User: A phenylalanine near the target's C-terminus stands out in this site, an aromatic ring among many aliphatic side chains. The target is a flagellar biosynthesis protein from Paracoccaceae, and the binder is an 80-residue minibinder.

Target: MARRIQLDVFELPDMTDTRIELGQSELEECRLTAYEQGYSAGWDDAVAAQDREVARLRSDLGASLQEMSFTYEEARGHVLRALEPLLSDMVAKVLPAIAHETLVPMILDELRPAAADLGQTPVTVIANGVNRALLEKLLVEPAKFPILLKDEPSLSDGQVFLKFGKIDKRIDLDSVIAAITKAVRGFFAFEEEAMAEKEQAVG

Starting binder: MKKKKKKKKLEALKAPTKPIFDELTEALIRPIKRVFNDDDDDDDDDDDDDDSVKKLEKIVVNELSEAEKEFDERLEKEFS

Predicted complex (target, then binder):
Amino acid sequence: MARRIQLDVFELPDMTDTRIELGQSELEECRLTAYEQGYSAGWDDAVAAQDREVARLRSDLGASLQEMSFTYEEARGHVLRALEPLLSDMVAKVLPAIAHETLVPMILDELRPAAADLGQTPVTVIANGVNRALLEKLLVEPAKFPILLKDEPSLSDGQVFLKFGKIDKRIDLDSVIAAITKAVRGFFAFEEEAMAEKEQAVG
Amino acid sequence: MKKKKKKKKLEALKAPTKPIFDELTEALIRPIKRVFNDDDDDDDDDDDDDDSVKKLEKIVVNELSEAEKEFDERLEKEFS
Repeated sequence: MARRIQLDVFELPDMTDTRIELGQSELEECRLTAYEQGYSAGWDDAVAAQDREVARLRSDLGASLQEMSFTYEEARGHVLRALEPLLSDMVAKVLPAIAHETLVPMILDELRPAAADLGQTPVTVIANGVNRALLEKLLVEPAKFPILLKDEPSLSDGQVFLKFGKIDKRIDLDSVIAAITKAVRGFFAFEEEAMAEKEQAVG
Repeated sequence: MKKKKKKKKLEALKAPTKPIFDELTEALIRPIKRVFNDDDDDDDDDDDDDDSVKKLEKIVVNELSEAEKEFDERLEKEFS
């Protein structure tokens, strides 16, 4: 967007001086900035999606409560049924957006053990081209050390490979998101089975 | 009289809400640790609780906490 047109590579003529000053403090500051920007953007999207689902939840709960009194188990069942679409939507829409916006902080966190060498050894970041704008805005433009971005179309949106000296690291947000998605689905599937068994056993 | 019945219904719905979110939090945090800990054996040797995993865990916990707070607030508005 507008930042892609920005012609200045930060301190390109001064990279030597930046290398001397580059260290844990500077890397940590860059990581915190990228983390806050990514987290805030994902949070706004999550709030919007949550508002839509909670409005539906509130209507359903209000109507149900006016019809009958509750036991604890009946109240729990109503809460679970109301929460399932909200959490499923969060995992499907919100969590990937938040995780993608935290990709740069995760990259910087993996580089932290070698922070003293960042100004002397280039960092290669291999990612899908869909991440190029994010990586240029939050990683390359604010960085005071050399970074080489490489497009690799075979990588998923949430996969990044880092090469820095002898360090060869993989970041795989897709596996994390898939595990969380499976955990949410398993949680509600287990609760649905438990509720069905109670109805059959008790009558 | 009607205010008393609404308060009783509100308390009935709030009773399971916190335990459900506690169980959800535990259920969602566990797989994050397993995915990033490729060899899930005795982990004294390499301590792969790196900062990235802890940041994601914190994000998930924060999002669940905010969802719980929002759910409670809207529930109270419905029955206040």

How do they fit together?

Expert: Every structure and every verdict on binding here comes from computation, not experiment. That phenylalanine is target F187, on a mostly helical, hydrophobic surface. The binder's first helix runs from target Y72 past F187 to V176, while its second meets target M106, I98 and L83. Each variant carries substitutions in the binder and is compared with the working design, the best so far.

User: What happens with P16→D and E70→R?

Expert: The pair is predicted to be strongly deleterious. Binder P16 sits against target Y72, A75 and R76, while binder E70 has no stable partner. The variant cannot be placed reliably, so its contacts are unknown. Swapping a nonpolar ring for a charge may spoil that fit, but the two effects cannot be separated. The starting sequence remains the working design.

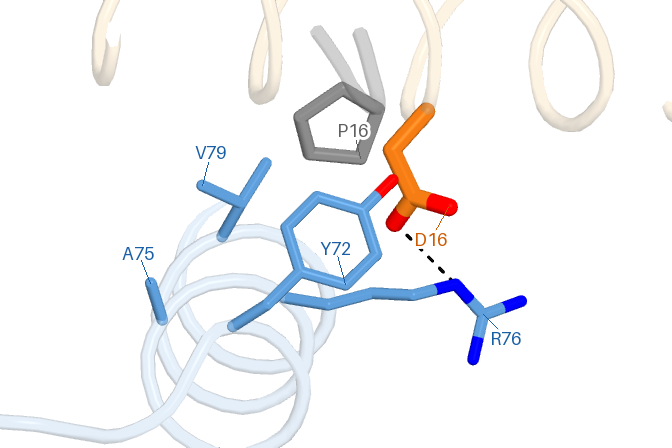
P16→D near target Y72, A75, R76 and V79, with the old side chain gray, the new one orange and target residues blue. Here and below, any dashes link polar atoms that lie close in one sampled model; the text goes by what most predictions agree on, which may be fewer bonds.

User: What about E63→L, in the second helix?

Expert: The modelled interface improves, and this becomes the working design. The glutamate lies against target I98, whereas leucine contacts target M90 and L95. The binder repositions, bringing its V60 onto target I180 and its A67 onto M90. This greasy patch probably suits leucine because covering a carboxylate there means stripping away its water.

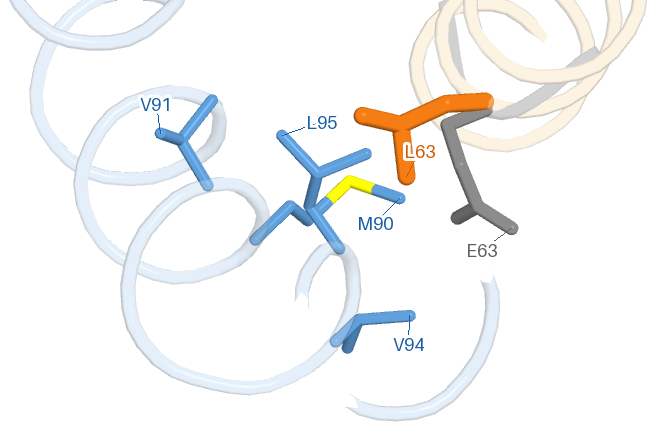
E63→L with target M90, V91, V94 and L95.

User: How do L24→M and D49→W fare together?

Expert: They are computed to be unfavorable and are dropped. Methionine keeps the leucine's contacts with target L87 and F187 and adds F188. Tryptophan gives up the salt bridge from binder D49 to target K169 and finds no replacement. As the pose moves, binder K55 also leaves target D109. The lost charge pair is a possible cause, though this variant cannot assign blame.

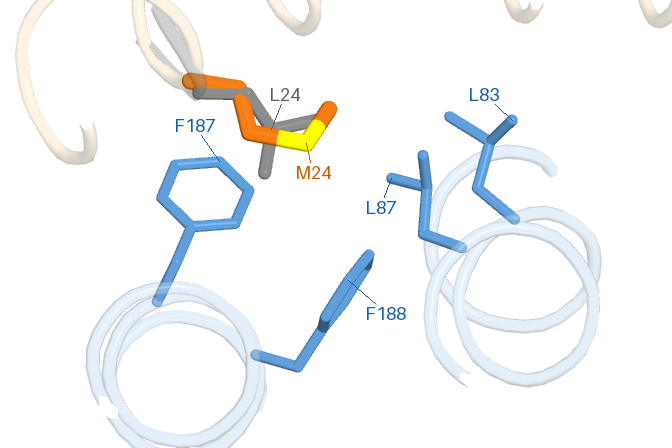
L24→M with target L83, L87, F187 and F188.

User: And L28→M with D48→S?

Expert: This combination is predicted to be beneficial, and both substitutions join the working design. In the first helix, position 28 trades target A183 for I180 while keeping V184. Position 48, in a loop, has no lasting contact before or after. In the adjusted pose, binder S52 meets target M106 and forms a backbone hydrogen bond with D109, while binder K55 loses its salt bridge to D109. Flexible methionine may fit this hydrophobic surface better, but neither substitution is tested alone.

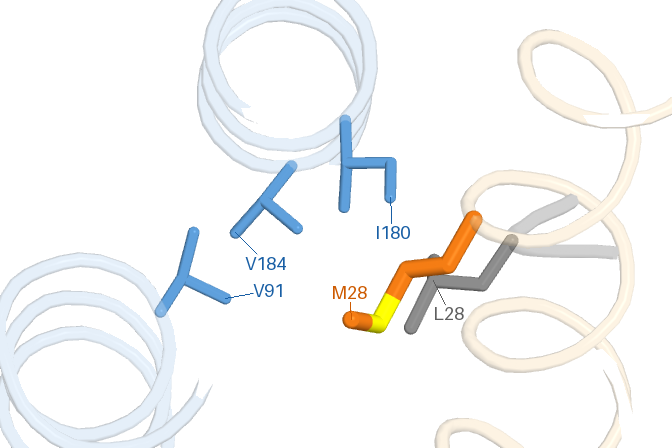
L28→M with target V91, I180 and V184.

User: What does E23→D do?

Expert: It is predicted to be neutral, so E23 stays. The glutamate touches target F187 and forms a salt bridge with R76, but also lies near the like charge of E191. The shorter aspartate keeps only F187. Losing an attraction and a repulsion together may roughly cancel.

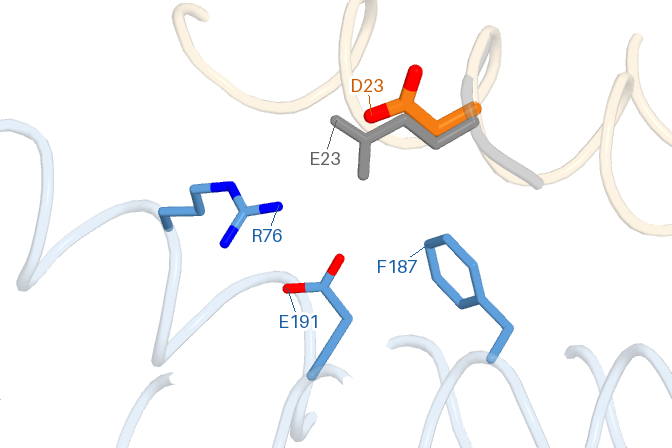
E23→D with target R76, F187 and E191.

User: And E78→V?

Expert: The modelled interface is about as good as before, and the substitution is not kept. Near the binder's C-terminus, neither side chain holds a consistent contact with the target, so little seems to be gained or lost despite some movement of the pose.

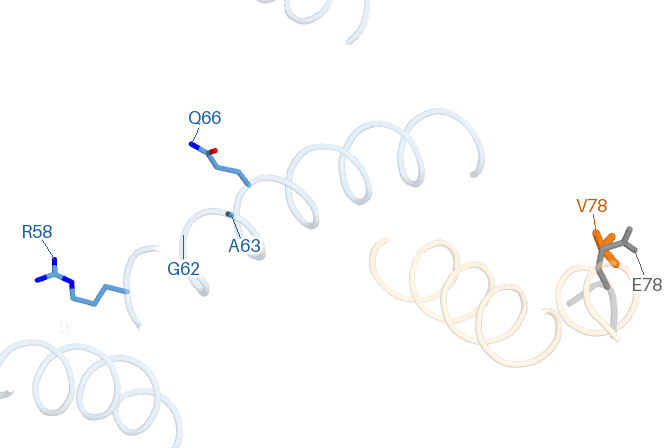
E78→V near target R58, G62, A63 and Q66.

User: What comes of F36→N, late in the first helix?

Expert: The prediction is neutral, and the working design keeps F36. The ring rests on target M106 and V176, while the small, polar asparagine reaches neither in the shifted pose. That packing appears dispensable here.

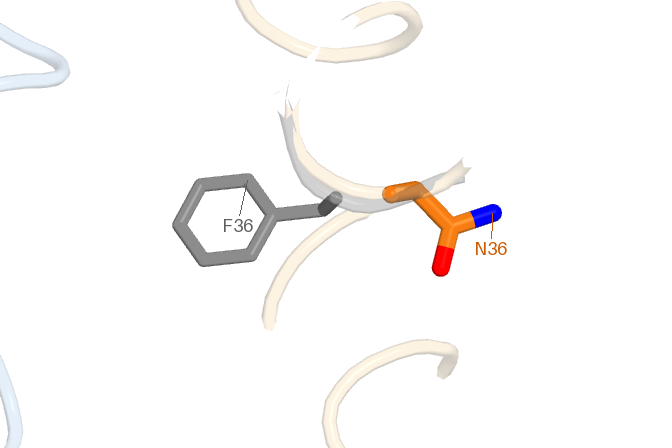
F36→N, with no target residue close enough to be drawn.

User: How about F21→V with L63→K?

Expert: The modelled interface deteriorates sharply, and both are discarded. Binder F21 packs against target L83, which valine only grazes. Lysine at 63 moves from target M90 to V94, and binder P31 loses target I180. A shrunken side chain and a charge on a hydrophobic patch could each be costly, and their shares are unknown.

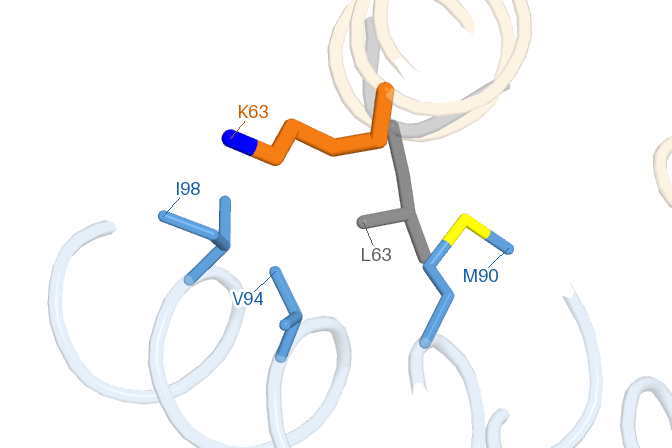
L63→K with target M90, V94 and I98.

User: What does L24→M do by itself?

Expert: Alone it is predicted to be neutral, so L24 stays. Methionine retains target L87, F187 and F188 and adds V184, apparently just another workable hydrophobic fit. This points toward D49→W as the trouble in the earlier pair, although the working design has changed since then.

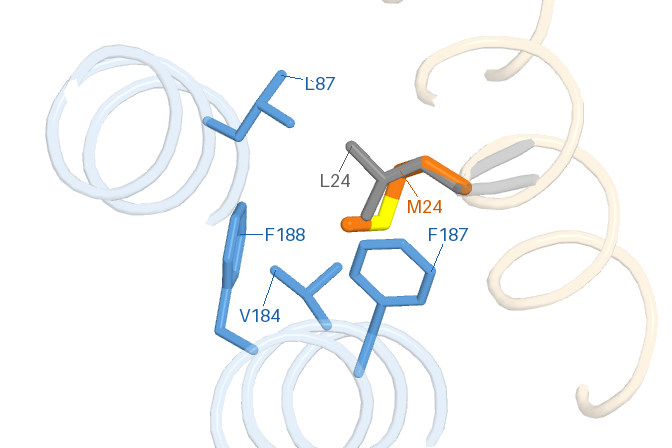
L24→M with target L87, V184, F187 and F188.

User: What about E66→L?

Expert: It is computed to be favorable and enters the working design. The glutamate has no regular partner, but leucine packs against target M90, one helical turn from binder L63. It plausibly extends the same nonpolar patch. The pose also adjusts, with binder V35 gaining target S175 and A179, and binder P31 losing target I180.

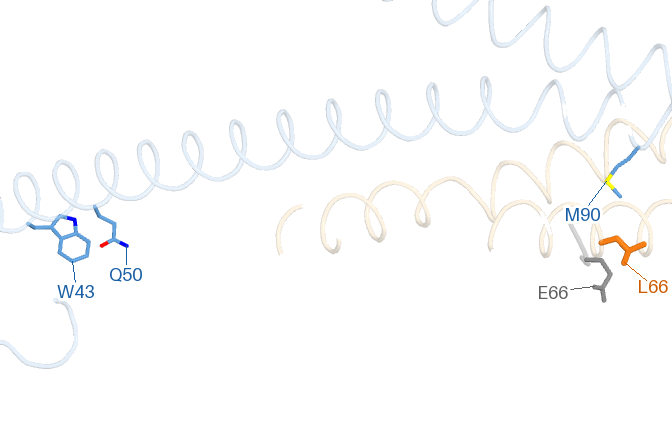
E66→L with target W43, Q50 and M90.

User: Does K77→E change anything?

Expert: This charge reversal is predicted to be neutral and is left out. Neither residue engages the target, which probably explains the indifference. Binder I59 loses its contact with target T102 at no evident cost.

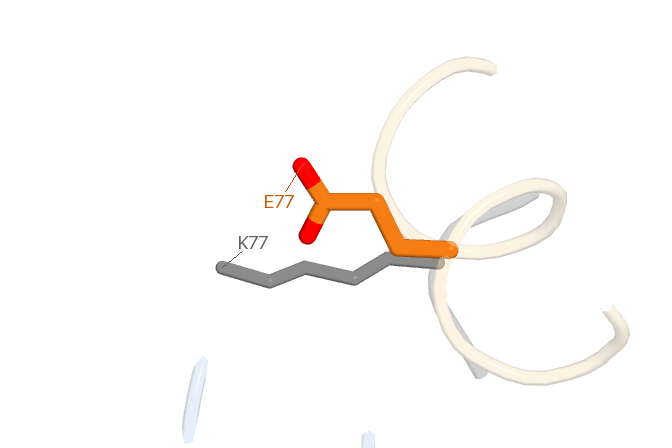
K77→E, with no target residue near enough to be drawn.

User: And F36→Y together with R74→I?

Expert: The modelled interface holds level, and neither is adopted. Tyrosine keeps the ring's contacts with target M106 and V176, and its hydroxyl allows a hydrogen bond to E110. Binder R74 only brushes target L86, and isoleucine loses that touch. The new hydrogen bond brings no net predicted gain in this pairing.

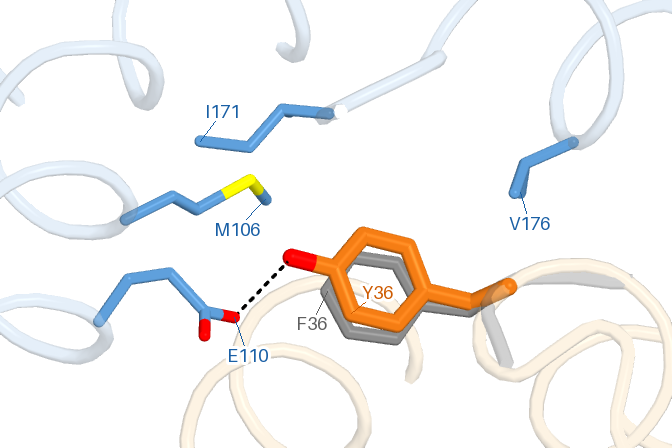
F36→Y with target M106, E110, I171 and V176.

User: What is the result of E78→I?

Expert: It is computed to be unfavorable, so E78 remains. Unlike the unengaged glutamate, isoleucine contacts target R58. The pose shifts, however, and binder V35 loses target S175 and A179 while binder F36 loses M106. Since valine at 78 is neutral, hydrophobicity alone is an unlikely cause. The rearrangement may be responsible, but the contacts do not settle it.

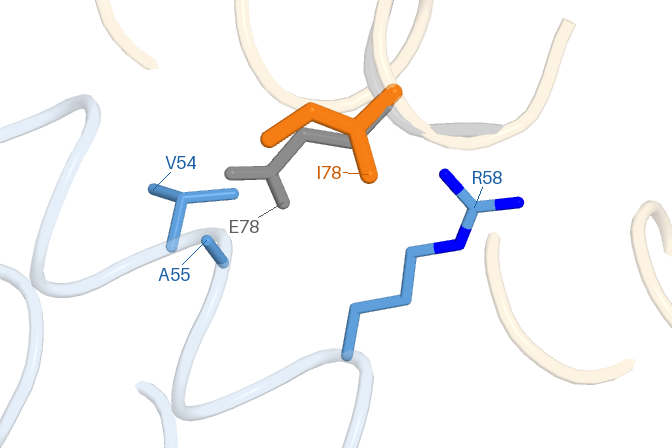
E78→I with target V54, A55 and R58.

User: How does L56→A fare?

Expert: The modelled interface deteriorates, and L56 is retained. From the second helix, leucine spans target M106, L173 and V176, while alanine reaches only V176. The first helix resettles too, gaining some contacts but losing others, including binder I20 on target F187. A methyl group is probably too small to fill this hydrophobic space.

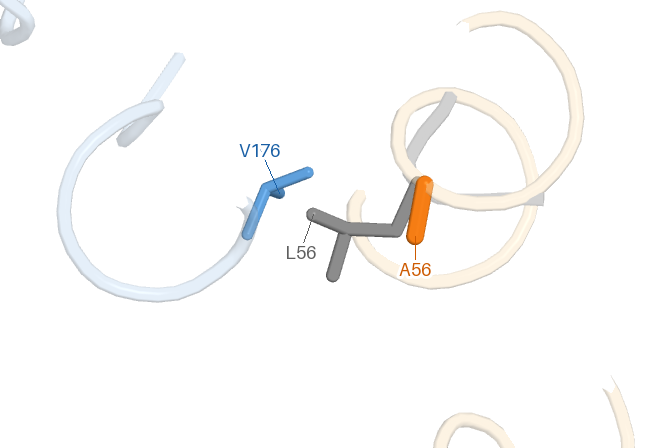
L56→A with target V176.

User: What about F36→Y paired with K55→V?

Expert: Together they are predicted to be deleterious, and the working design is unchanged. Tyrosine holds target V176 but not M106. Binder K55, which in the working design touches target P105 and again forms a salt bridge with D109, gives way to a valine against T102 and M106. Binder I20 also loses target F187. Tyrosine is tolerated in the earlier pairing, so suspicion falls on removing the lysine, though that is not isolated.

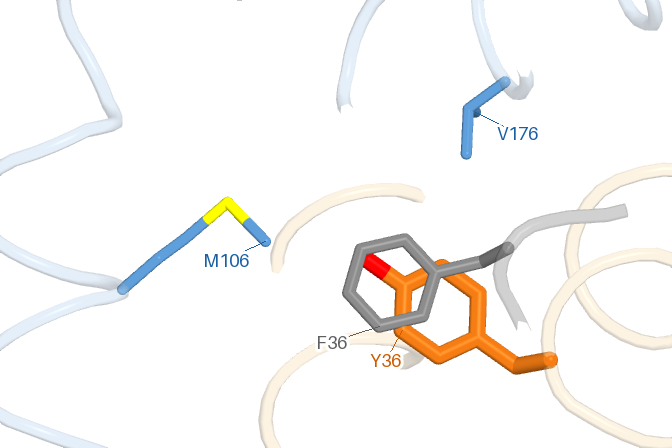
F36→Y with target M106 and V176.

User: And L24→Y?

Expert: It is computed to be highly unfavorable and is rejected. Leucine nestles against target F187 and F188, but with tyrosine no dependable binding arrangement emerges. Given that methionine is tolerated, this spot may accept flexible aliphatic chains while lacking room for a rigid ring with a polar tip.

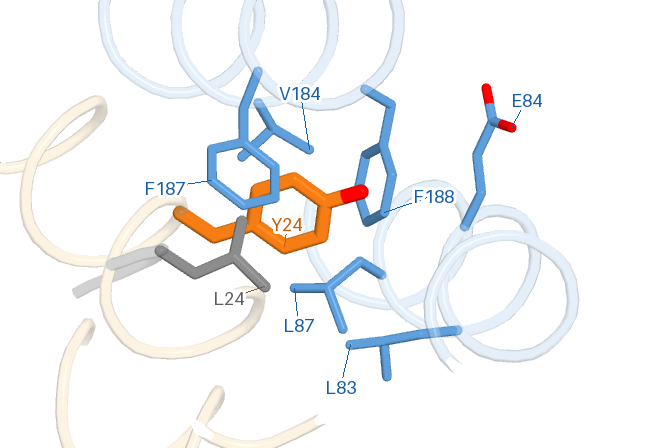
L24→Y laid onto the earlier pose, with target L83, L87, V184, F187 and F188.

User: What does F21→H do?

Expert: It is predicted to be severely deleterious, so F21 stays. Phenylalanine covers target L83, whereas the histidine variant has no trustworthy placement. A smaller, polar ring seems a poor partner for that leucine. The earlier pair containing F21→V is consistent with a need for hydrophobic bulk here.

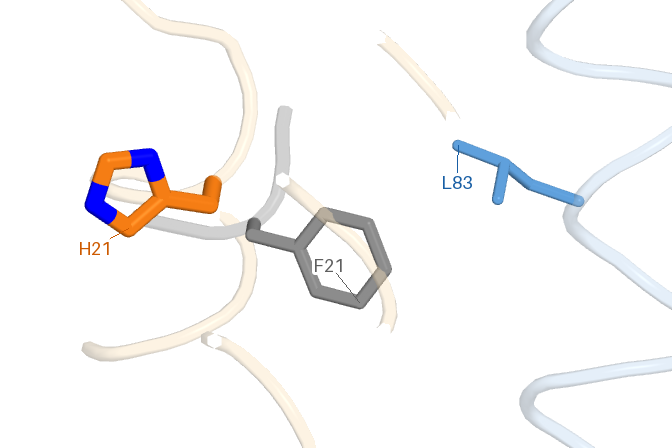
F21→H with target L83.

User: How about I20→V?

Expert: The modelled interface deteriorates, and I20 is kept. Both side chains contact target R76, V79 and L80, but valine, one carbon shorter, no longer reaches F187. That reach probably matters, since new contacts from binder K9 and F79 to target Q66 and L65, respectively, do not compensate.

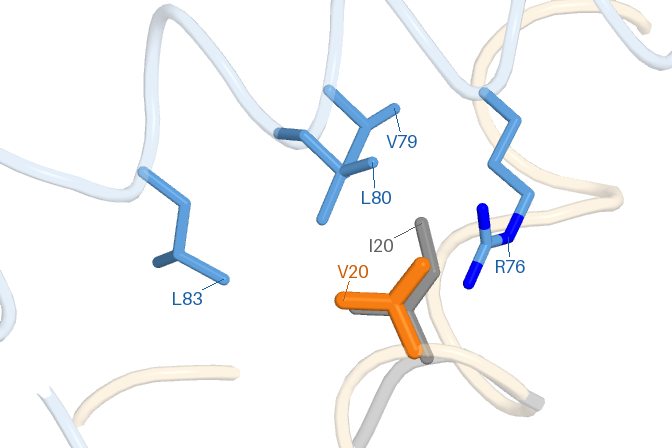
I20→V with target R76, V79, L80 and L83.

User: Which design comes out best overall?

Expert: The working design carrying L28→M, D48→S, E63→L and E66→L. It is predicted to be far better than the start, and its interface is modelled with confidence.

Final binder: MKKKKKKKKLEALKAPTKPIFDELTEAMIRPIKRVFNDDDDDDDDDDSDDDSVKKLEKIVVNLLSLAEKEFDERLEKEFS

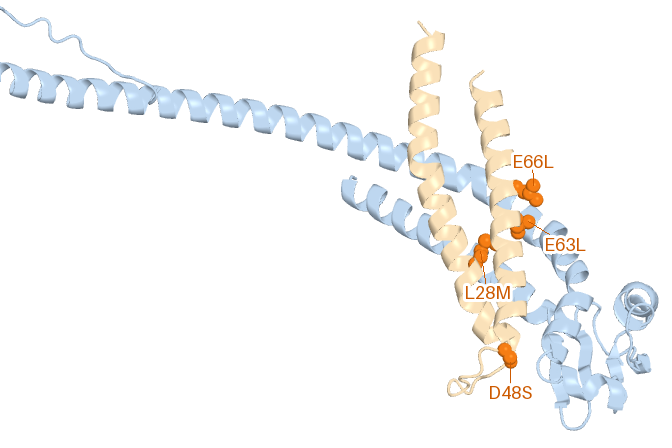
The whole final complex, with the target pale blue, the binder pale orange and side chains that differ from the start as orange spheres.

User: So what does this target want from a binder?

Expert: The predictions favor well-fitted hydrophobic side chains on both helices. On the first, they favor isoleucine at 20 to reach target F187, phenylalanine at 21 over L83, and leucine or methionine at 24 against F187 and F188. On the second, they favor leucine at 56 against target M106, L173 and V176, and leucines in place of glutamates at 63 and 66 around M90.

The evidence is weaker for binder P16 against target Y72, M28 against I180 and V184, S48 in the loop, and K55 beside D109, because each changes only alongside another residue. Binder positions 23, 36 and 77 tolerate the replacements tried, while 78 accepts valine but not isoleucine.

The predictions argue against shortening the side chains at 20 or 56, placing a polar ring at 21 or 24, and putting charge on the patch facing 63. An added contact is not enough in itself, since the modelled gains come where nonpolar side chains suit the shape of the target's hydrophobic surface.